The starting design was an antibody Fv, a paired heavy-chain and light-chain variable domain, set against an anti-sigma factor antagonist. All structures and binding effects described here were inferred by computation, and none was observed experimentally.

Target sequence: MELSSKTEDQVRIVTVKDTRIDAAVAIEFKDAMRAATDDGPDLVVLDLAAVGFIDSSGLGAIVAAMKHLAPQRKLALAGLTPPVDKVFRLTRMDSVFSLYPTLDDARSALAT

Starting design: VH: QVQLKQSDAELVKPGASVKISCKASGYTFEGSEMHWVKQKPEQGLDWIGYINTESGVTKYNEKFKDKVTLTADKSSSTASMHLNSLTSEDSAVYFCKRAYFSLHYWGQGTTLTVSS VL: DILMTQSHKFMSTSVGDRVSITCKASQDILFGLAWYQQKPGRSPKVLIYSASNRYTGVPDRFTGSGSGTDFTLTISNVQSEDLTDYFCQQGLDLPLTFGVGTKLELK

Co-folded model of the target and the binder:
Amino acid sequence: MELSSKTEDQVRIVTVKDTRIDAAVAIEFKDAMRAATDDGPDLVVLDLAAVGFIDSSGLGAIVAAMKHLAPQRKLALAGLTPPVDKVFRLTRMDSVFSLYPTLDDARSALAT
Amino acid sequence: QVQLKQSDAELVKPGASVKISCKASGYTFEGSEMHWVKQKPEQGLDWIGYINTESGVTKYNEKFKDKVTLTADKSSSTASMHLNSLTSEDSAVYFCKRAYFSLHYWGQGTTLTVSS
Amino acid sequence: DILMTQSHKFMSTSVGDRVSITCKASQDILFGLAWYQQKPGRSPKVLIYSASNRYTGVPDRFTGSGSGTDFTLTISNVQSEDLTDYFCQQGLDLPLTFGVGTKLELK
Repeated sequence: MELSSKTEDQVRIVTVKDTRIDAAVAIEFKDAMRAATDDGPDLVVLDLAAVGFIDSSGLGAIVAAMKHLAPQRKLALAGLTPPVDKVFRLTRMDSVFSLYPTLDDARSALAT
Repeated sequence: QVQLKQSDAELVKPGASVKISCKASGYTFEGSEMHWVKQKPEQGLDWIGYINTESGVTKYNEKFKDKVTLTADKSSSTASMHLNSLTSEDSAVYFCKRAYFSLHYWGQGTTLTVSS
Repeated sequence: DILMTQSHKFMSTSVGDRVSITCKASQDILFGLAWYQQKPGRSPKVLIYSASNRYTGVPDRFTGSGSGTDFTLTISNVQSEDLTDYFCQQGLDLPLTFGVGTKLELK
């Protein structure tokens, strides 16, 4: 599980490099997410544009990341591919997370 | 700009049926959920159900399943709610609401008055 | 069905004050809570989604907090236009459910 991160204008952007977030990598994702957000600004965007598959373990890992950042830091998700978007809609996780179609949409919403 | 335009207020007699429409503009109608909400001043807000505007799949709140039918017409970008066998308990303001990611838009509301 | 309880139907405050409106879910809804403002004769306006995320154009005096079952909407420096109705809504389980609302009124 490989993540990259950068900080732009008070936002930490964490990009998932792998195409799957599933049971096989859920623990590694949680650890990498904590390392990528150990410090930095209050706003974190997880860029999922490369991710084509998420299962229940992957969803749970993202929830755990959100719980770890709360209450001080806020997590938004951007760039959901059609298969991943469907999983979020079917599970109603689109009510739990701040979701944006693209990274640019997330930037615009968070820039206030 | 995204806009949801609902049909005009209705005054109807008990036992009749009515169709409340919600016309969408400023976005691609397919690929989102159109939700419907009932508001009575004394009872607050009740979620009625939704229709997936791409698949046509519906989900209903159990308390409305025998009262309400939801439809969507892609060619006119219009979602509709049919209410049957009207009684005074159906008098309320009805809202359509689009849900697309974290982007939420409400129609202006349609007042239904059922009066003998 | 998930019951959403707002413990106060009415709350009195003054312009310039800080007020907190609470909402409790009957079971864990994670962060799946939205806060709405509604003025008489108008559609609900979303203030907060995902428990704490302010919707675009909402003043920063509105703050959402909480997770799980206990949630709070805090209004700092209350303005006269804030003296209206507030509802919480859970979005995690069908049927979607609302709190009965809290009316914020002038002391």

Residues are numbered sequentially along each chain, not by an antibody numbering scheme. Heavy-chain CDR-H3 lay along the target's L99–P101 loop, where heavy-chain Y100 and F101 packed and S102 hydrogen-bonded to the backbone. In the light chain, L30 and F31 covered a largely hydrophobic patch including target M66, M93 and V96, Y49 and CDR-L2 bonded along target V96–Y100, and CDR-L3 met target R92. Each trial was compared with the best design so far, called the baseline.

## Trial 1

The edits were heavy-chain E to Q at position 33, with light-chain G to Q at position 91 and L to W at position 94. The predicted verdict was greatly reduced binding, and no reliable pose emerged. All three original residues lay by target R92, so lost charge or added bulk there may have been responsible.

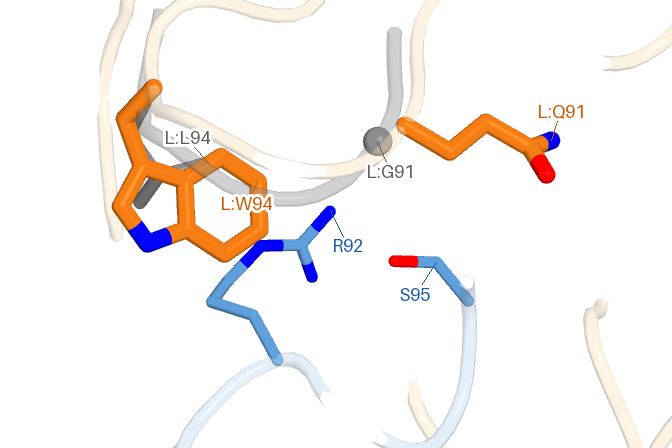
Light-chain G to Q at position 91 and L to W at position 94 near target R92 and S95, with old side chains gray, new ones orange and target residues blue. Throughout, dashed lines are the polar contacts of just the one model drawn; the discussion ignores those that don't recur across predictions.

## Trial 2

After heavy-chain A to K at position 99, the modelled interface was plausibly more stable. The CDR-H3 alanine had made no lasting contact, whereas the long, positive lysine reached target D94 and formed a salt bridge. This design became the baseline.

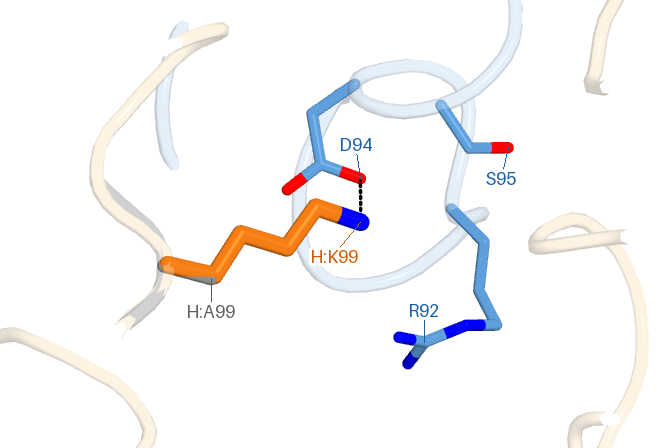
Heavy-chain A to K at position 99, with target R92, D94 and S95.

## Trial 3

Light-chain L to E at position 94 was predicted to be neutral for binding. Glutamate kept the leucine's packing against target R92 and added a salt bridge, but light-chain S52 lost its backbone hydrogen bond to target K74. Exposed charge pairs often gain little over their interactions with water. The edit was not retained.

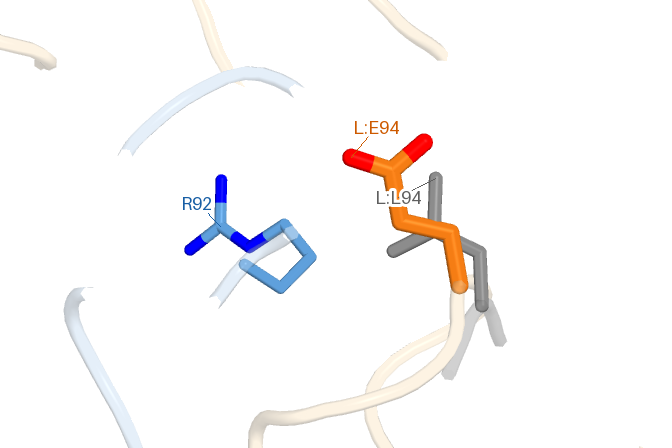
Light-chain L to E at position 94 beside target R92.

## Trial 4

Heavy-chain K to D at position 99 and Y to W at position 100 accompanied light-chain N to D at position 53 and R to V at position 54. Relative to the baseline, the set was likely very detrimental to binding, and it yielded no dependable pose. Reversing the charge facing target D94 was one plausible cause, although the residues contacting target P101 and S98 also changed.

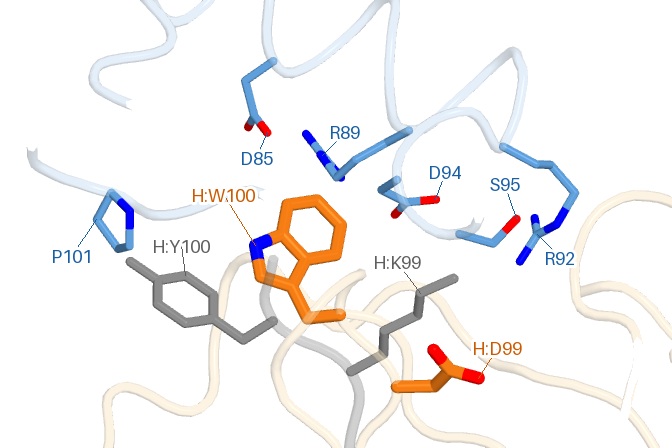
Heavy-chain Y to W at position 100 and K to D at position 99, with target residues including D94 and P101.

## Trial 5

For light-chain G to Q at position 91 alone, the computed verdict was reduced binding. The backbone still bonded to target S95 and now also to R92, and other contacts appeared elsewhere, so the contacts did not explain the decline. Glycine's small size or conformational freedom may have suited this part of CDR-L3.

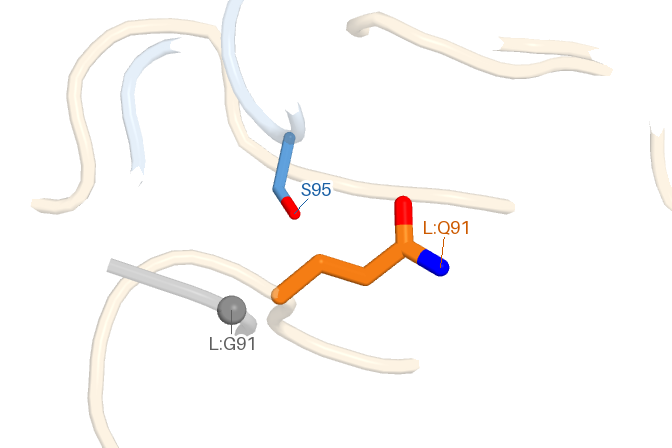
Light-chain G to Q at position 91 beside target S95.

## Trial 6

This trial combined heavy-chain S to N at position 55 and S to A at position 102 with light-chain L to G at positions 92 and 94. The predicted interface was much less stable. Both leucines had packed against target R92, and the glycines did not. Alanine kept the backbone pairing with target L99 but lacked serine's additional hydrogen bond. New contacts from light-chain D93 to target R89 and D94 apparently did not compensate.

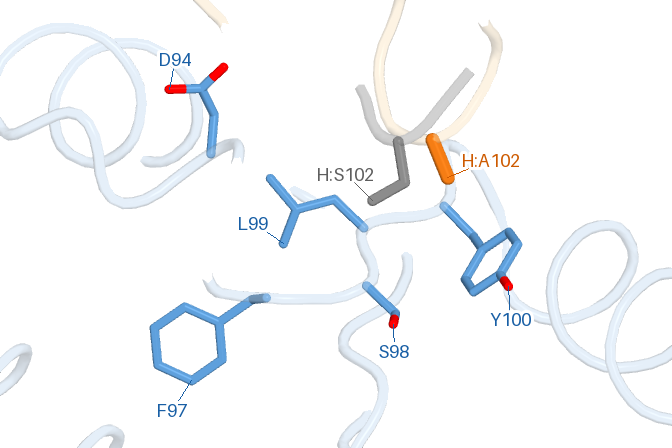
Heavy-chain S to A at position 102, with target D94 and F97–Y100.

## Trial 7

Heavy-chain S to E at position 32, with light-chain N to Y at position 53 and L to E at position 94, was predicted to be beneficial for binding. Light-chain N53 had only hydrogen-bonded to target S98. The tyrosine packed against target M66, K74, L75, S98 and L110 and bonded to the L75 backbone, exploiting both its ring and its polar character. It was the likeliest contributor, though not tested alone: heavy-chain E32 made no stable contact, and light-chain E94, again paired with target R92, had been neutral by itself. All three edits entered the baseline.

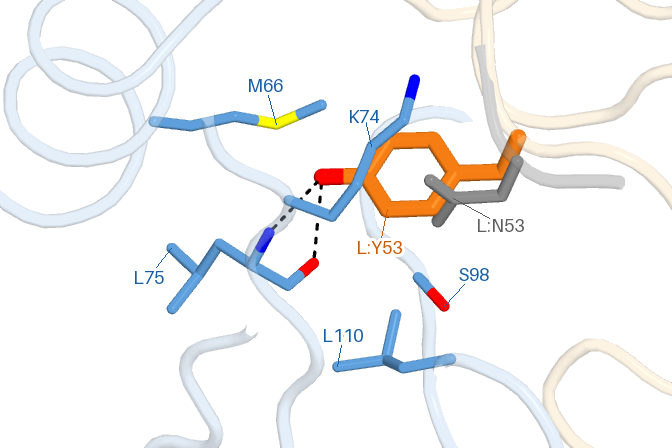
Light-chain N to Y at position 53 among target M66, K74, L75, S98 and L110.

## Trial 8

Heavy-chain F to Y at position 101 came with light-chain Y to A at position 49 and G to L at position 91. Together they were likely detrimental to binding. The new tyrosine bonded to target D85, but alanine gave up the framework tyrosine's hydrogen bonds to target S98 and Y100. Heavy-chain S102 also lost its backbone pairing with target L99. These losses may have outweighed the gains, which included further contacts from heavy-chain K99.

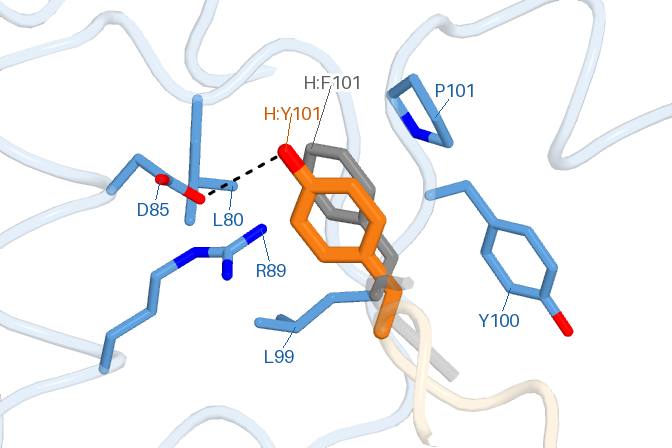
Heavy-chain F to Y at position 101, with target residues including D85, L99 and P101.

## Trial 9

The predicted verdict on heavy-chain F to S at position 29 was essentially unchanged binding. Neither residue engaged the target from this CDR-H1 position, and the baseline stood.

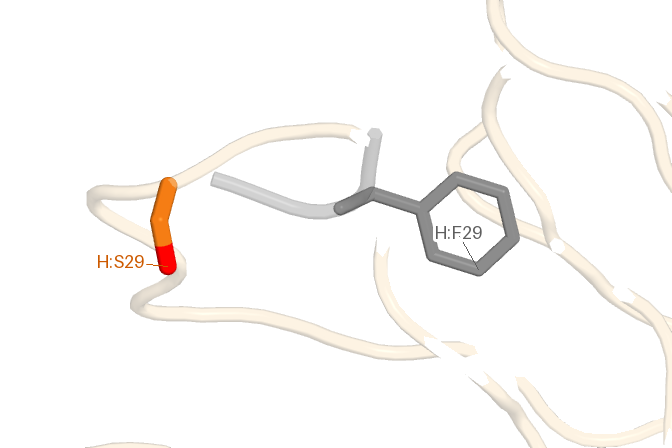
Heavy-chain F to S at position 29, with no target residue near enough to draw.

## Trial 10

After heavy-chain G to A at position 31, the modelled interface was plausibly as stable as before. Both residues only grazed target R89, so the added methyl group seemed to have little to act on. The edit was set aside.

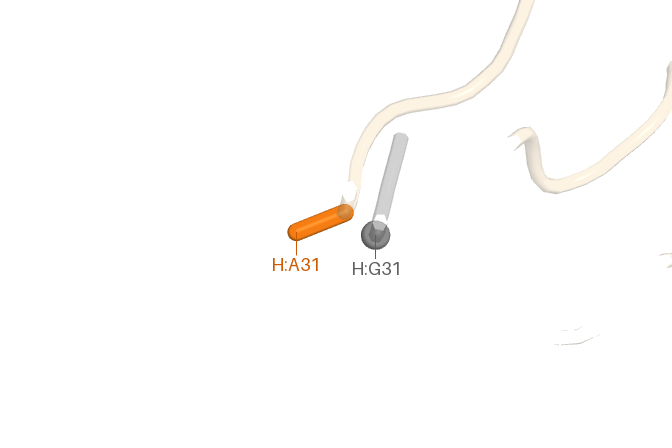
Heavy-chain G to A at position 31, with no target residue within drawing range.

## Trial 11

Heavy-chain Y to D at position 100, with light-chain F to H at position 31 and G to L at position 32, was computed to be highly detrimental to binding. The binder adopted a different pose. Heavy-chain position 100 left target P101, while light-chain position 31 abandoned target M66, K67, A70 and V96 for T91–M93, and the new leucine settled on M93. Making two aromatic contacts more polar and adding bulk beside one could each have unsettled the original fit.

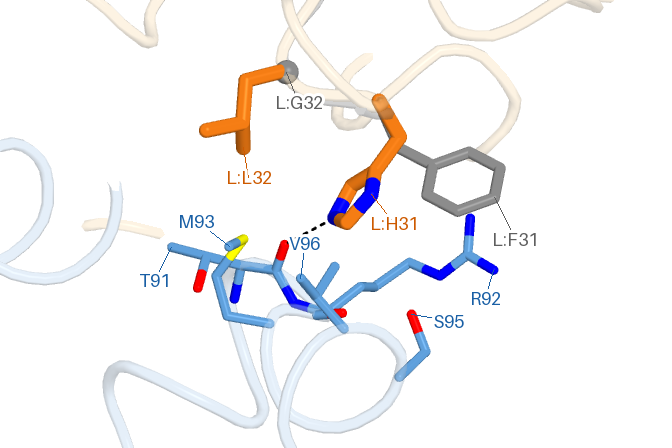
Light-chain F to H at position 31 and G to L at position 32, with target T91–M93, S95 and V96.

## Trial 12

The edits, all heavy-chain, were E to D at position 33, Y to H at position 50, S to P at position 102 and L to A at position 103. They were likely very detrimental to binding, leaving no credible pose. Proline lacks an amide hydrogen and could have broken the backbone pairing with target L99. The shorter aspartate and alanine might also have fallen short of target R92 and Y100, respectively.

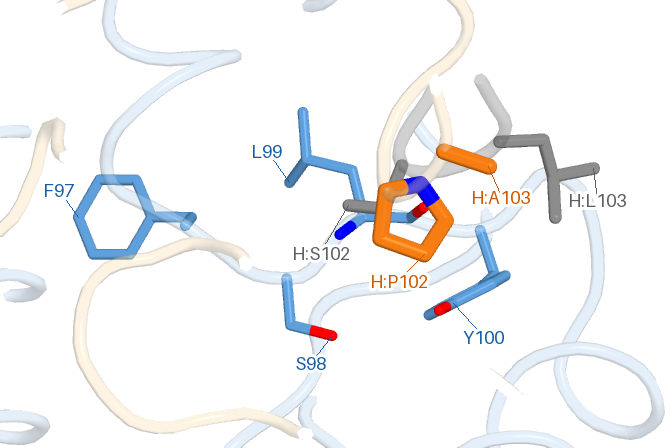
Heavy-chain S to P at position 102 and L to A at position 103, with target F97–Y100.

## Trial 13

The computed verdict on light-chain L to F at position 30 was reduced binding. Leucine had packed against target M93 and V96, whereas phenylalanine kept only V96. A flat, rigid ring apparently fitted this helical surface less well than a branched aliphatic chain.

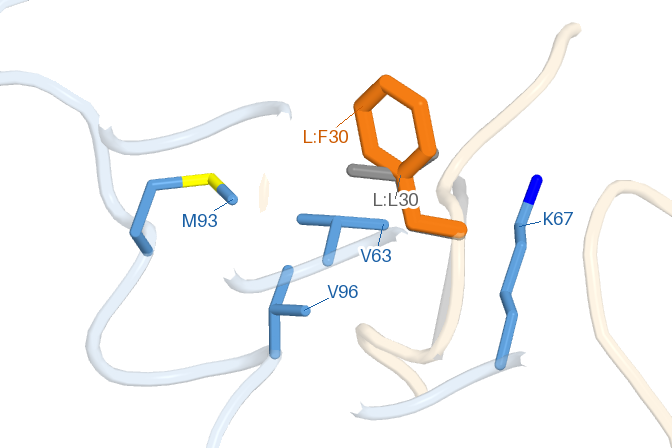
Light-chain L to F at position 30, with target V63, K67, M93 and V96.

## Trial 14

After heavy-chain S to V at position 102, the predicted interface was about as stable as before. Valine preserved the backbone pairing with target L99 and traded serine's other hydrogen bond for packing along target S98–Y100. Heavy-chain E32 also gained a salt bridge to target R89. The hydroxyl therefore appeared replaceable, although the baseline kept serine.

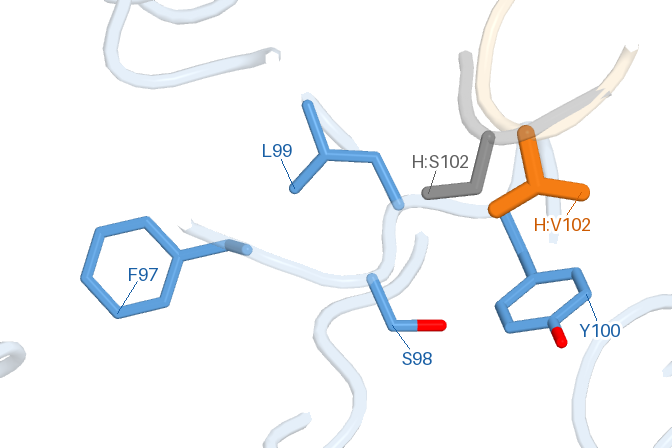
Heavy-chain S to V at position 102 alongside target F97–Y100.

## Trial 15

Light-chain G to N at position 32 was predicted to be severely detrimental to binding. The CDR-L1 glycine had only brushed target S95 and V96, yet its replacement left no well-defined pose. Its sparse contacts may have concealed a space too tight for asparagine.

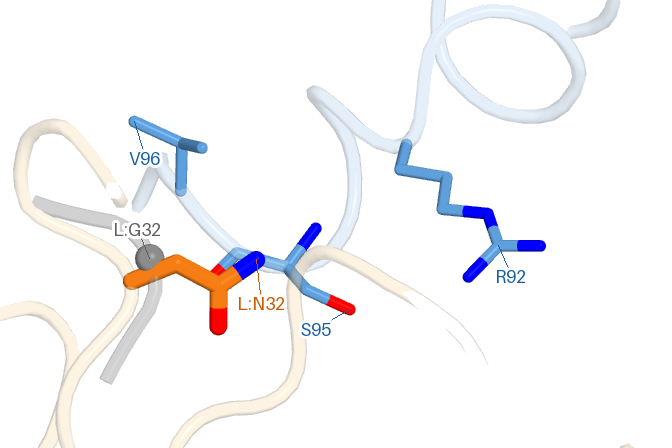
Light-chain G to N at position 32 near target R92, S95 and V96.

## Trial 16

Light-chain G to Y at position 32 was likely very detrimental to binding relative to the baseline. Again no reliable pose formed. Similar results from such different side chains suggested a limit on space or backbone geometry next to target S95 and V96.

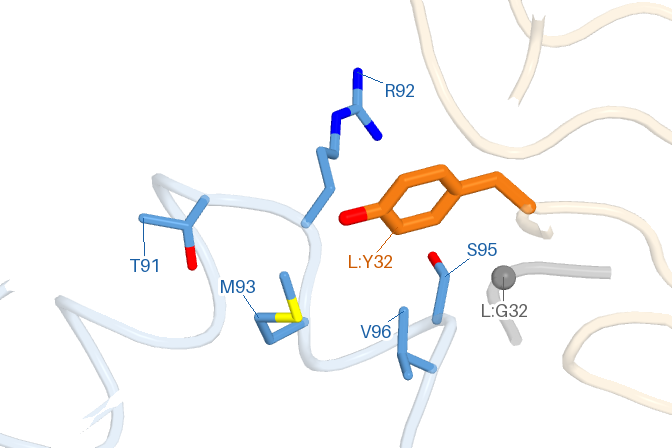
Light-chain G to Y at position 32, with target T91–M93, S95 and V96.

## Trial 17

Heavy-chain G to A at position 31, V to I at position 57 and F to Y at position 101 were joined by light-chain S to G at position 52. The predicted verdict was improved binding, and all four were kept. Heavy-chain A31 and I57 made no lasting contact, and the tyrosine packed on target L99–P101 as phenylalanine had. Light-chain G52 kept the backbone bond to target K74 but lost the side-chain one. The contacts did not account for the gain.

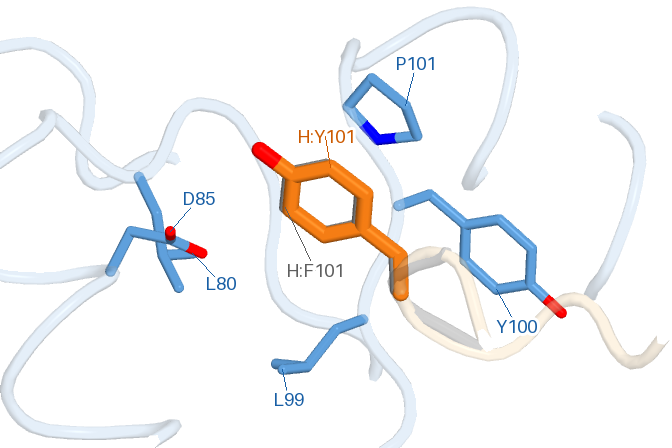
Heavy-chain F to Y at position 101, with target L80, D85 and L99–P101.

## The final design and the target's preferences

The design from trial 17 was the best overall, with a confidently modelled interface and far better predicted binding than the start.

Final design: VH: QVQLKQSDAELVKPGASVKISCKASGYTFEAEEMHWVKQKPEQGLDWIGYINTESGITKYNEKFKDKVTLTADKSSSTASMHLNSLTSEDSAVYFCKRKYYSLHYWGQGTTLTVSS VL: DILMTQSHKFMSTSVGDRVSITCKASQDILFGLAWYQQKPGRSPKVLIYSAGYRYTGVPDRFTGSGSGTDFTLTISNVQSEDLTDYFCQQGLDEPLTFGVGTKLELK

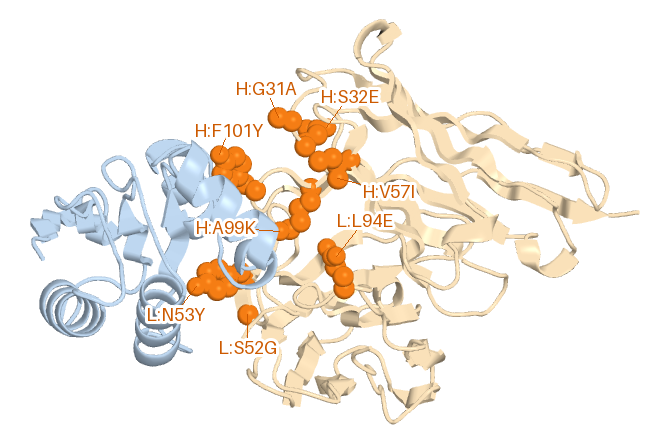
The final complex, with the target pale blue, the binder pale orange and side chains differing from the start as orange spheres.

The predictions favored aromatic residues at heavy-chain positions 100 and 101 against the target's L99–P101 loop, with serine or valine at position 102 preserving the backbone pairing. Light-chain L30 and F31 covered the hydrophobic patch around target V96, Y49 bonded to target S98 and Y100, and Y53 extended the interface toward target L75 and L110. Lysine at heavy-chain position 99 suited target D94, though it finally bonded to that residue's backbone. Target R92 was held by heavy-chain E33 and light-chain E94, with leucines packed alongside, although leucine had served about as well at position 94.

Single edits argued for keeping glycine at light-chain positions 32 and 91 and avoiding phenylalanine at light-chain position 30. Less certainly, since these edits came in groups, the predictions disfavored an acid facing target D94, proline at heavy-chain position 102, loss of the aromatic contacts, and removal of the side chains packed around target R92.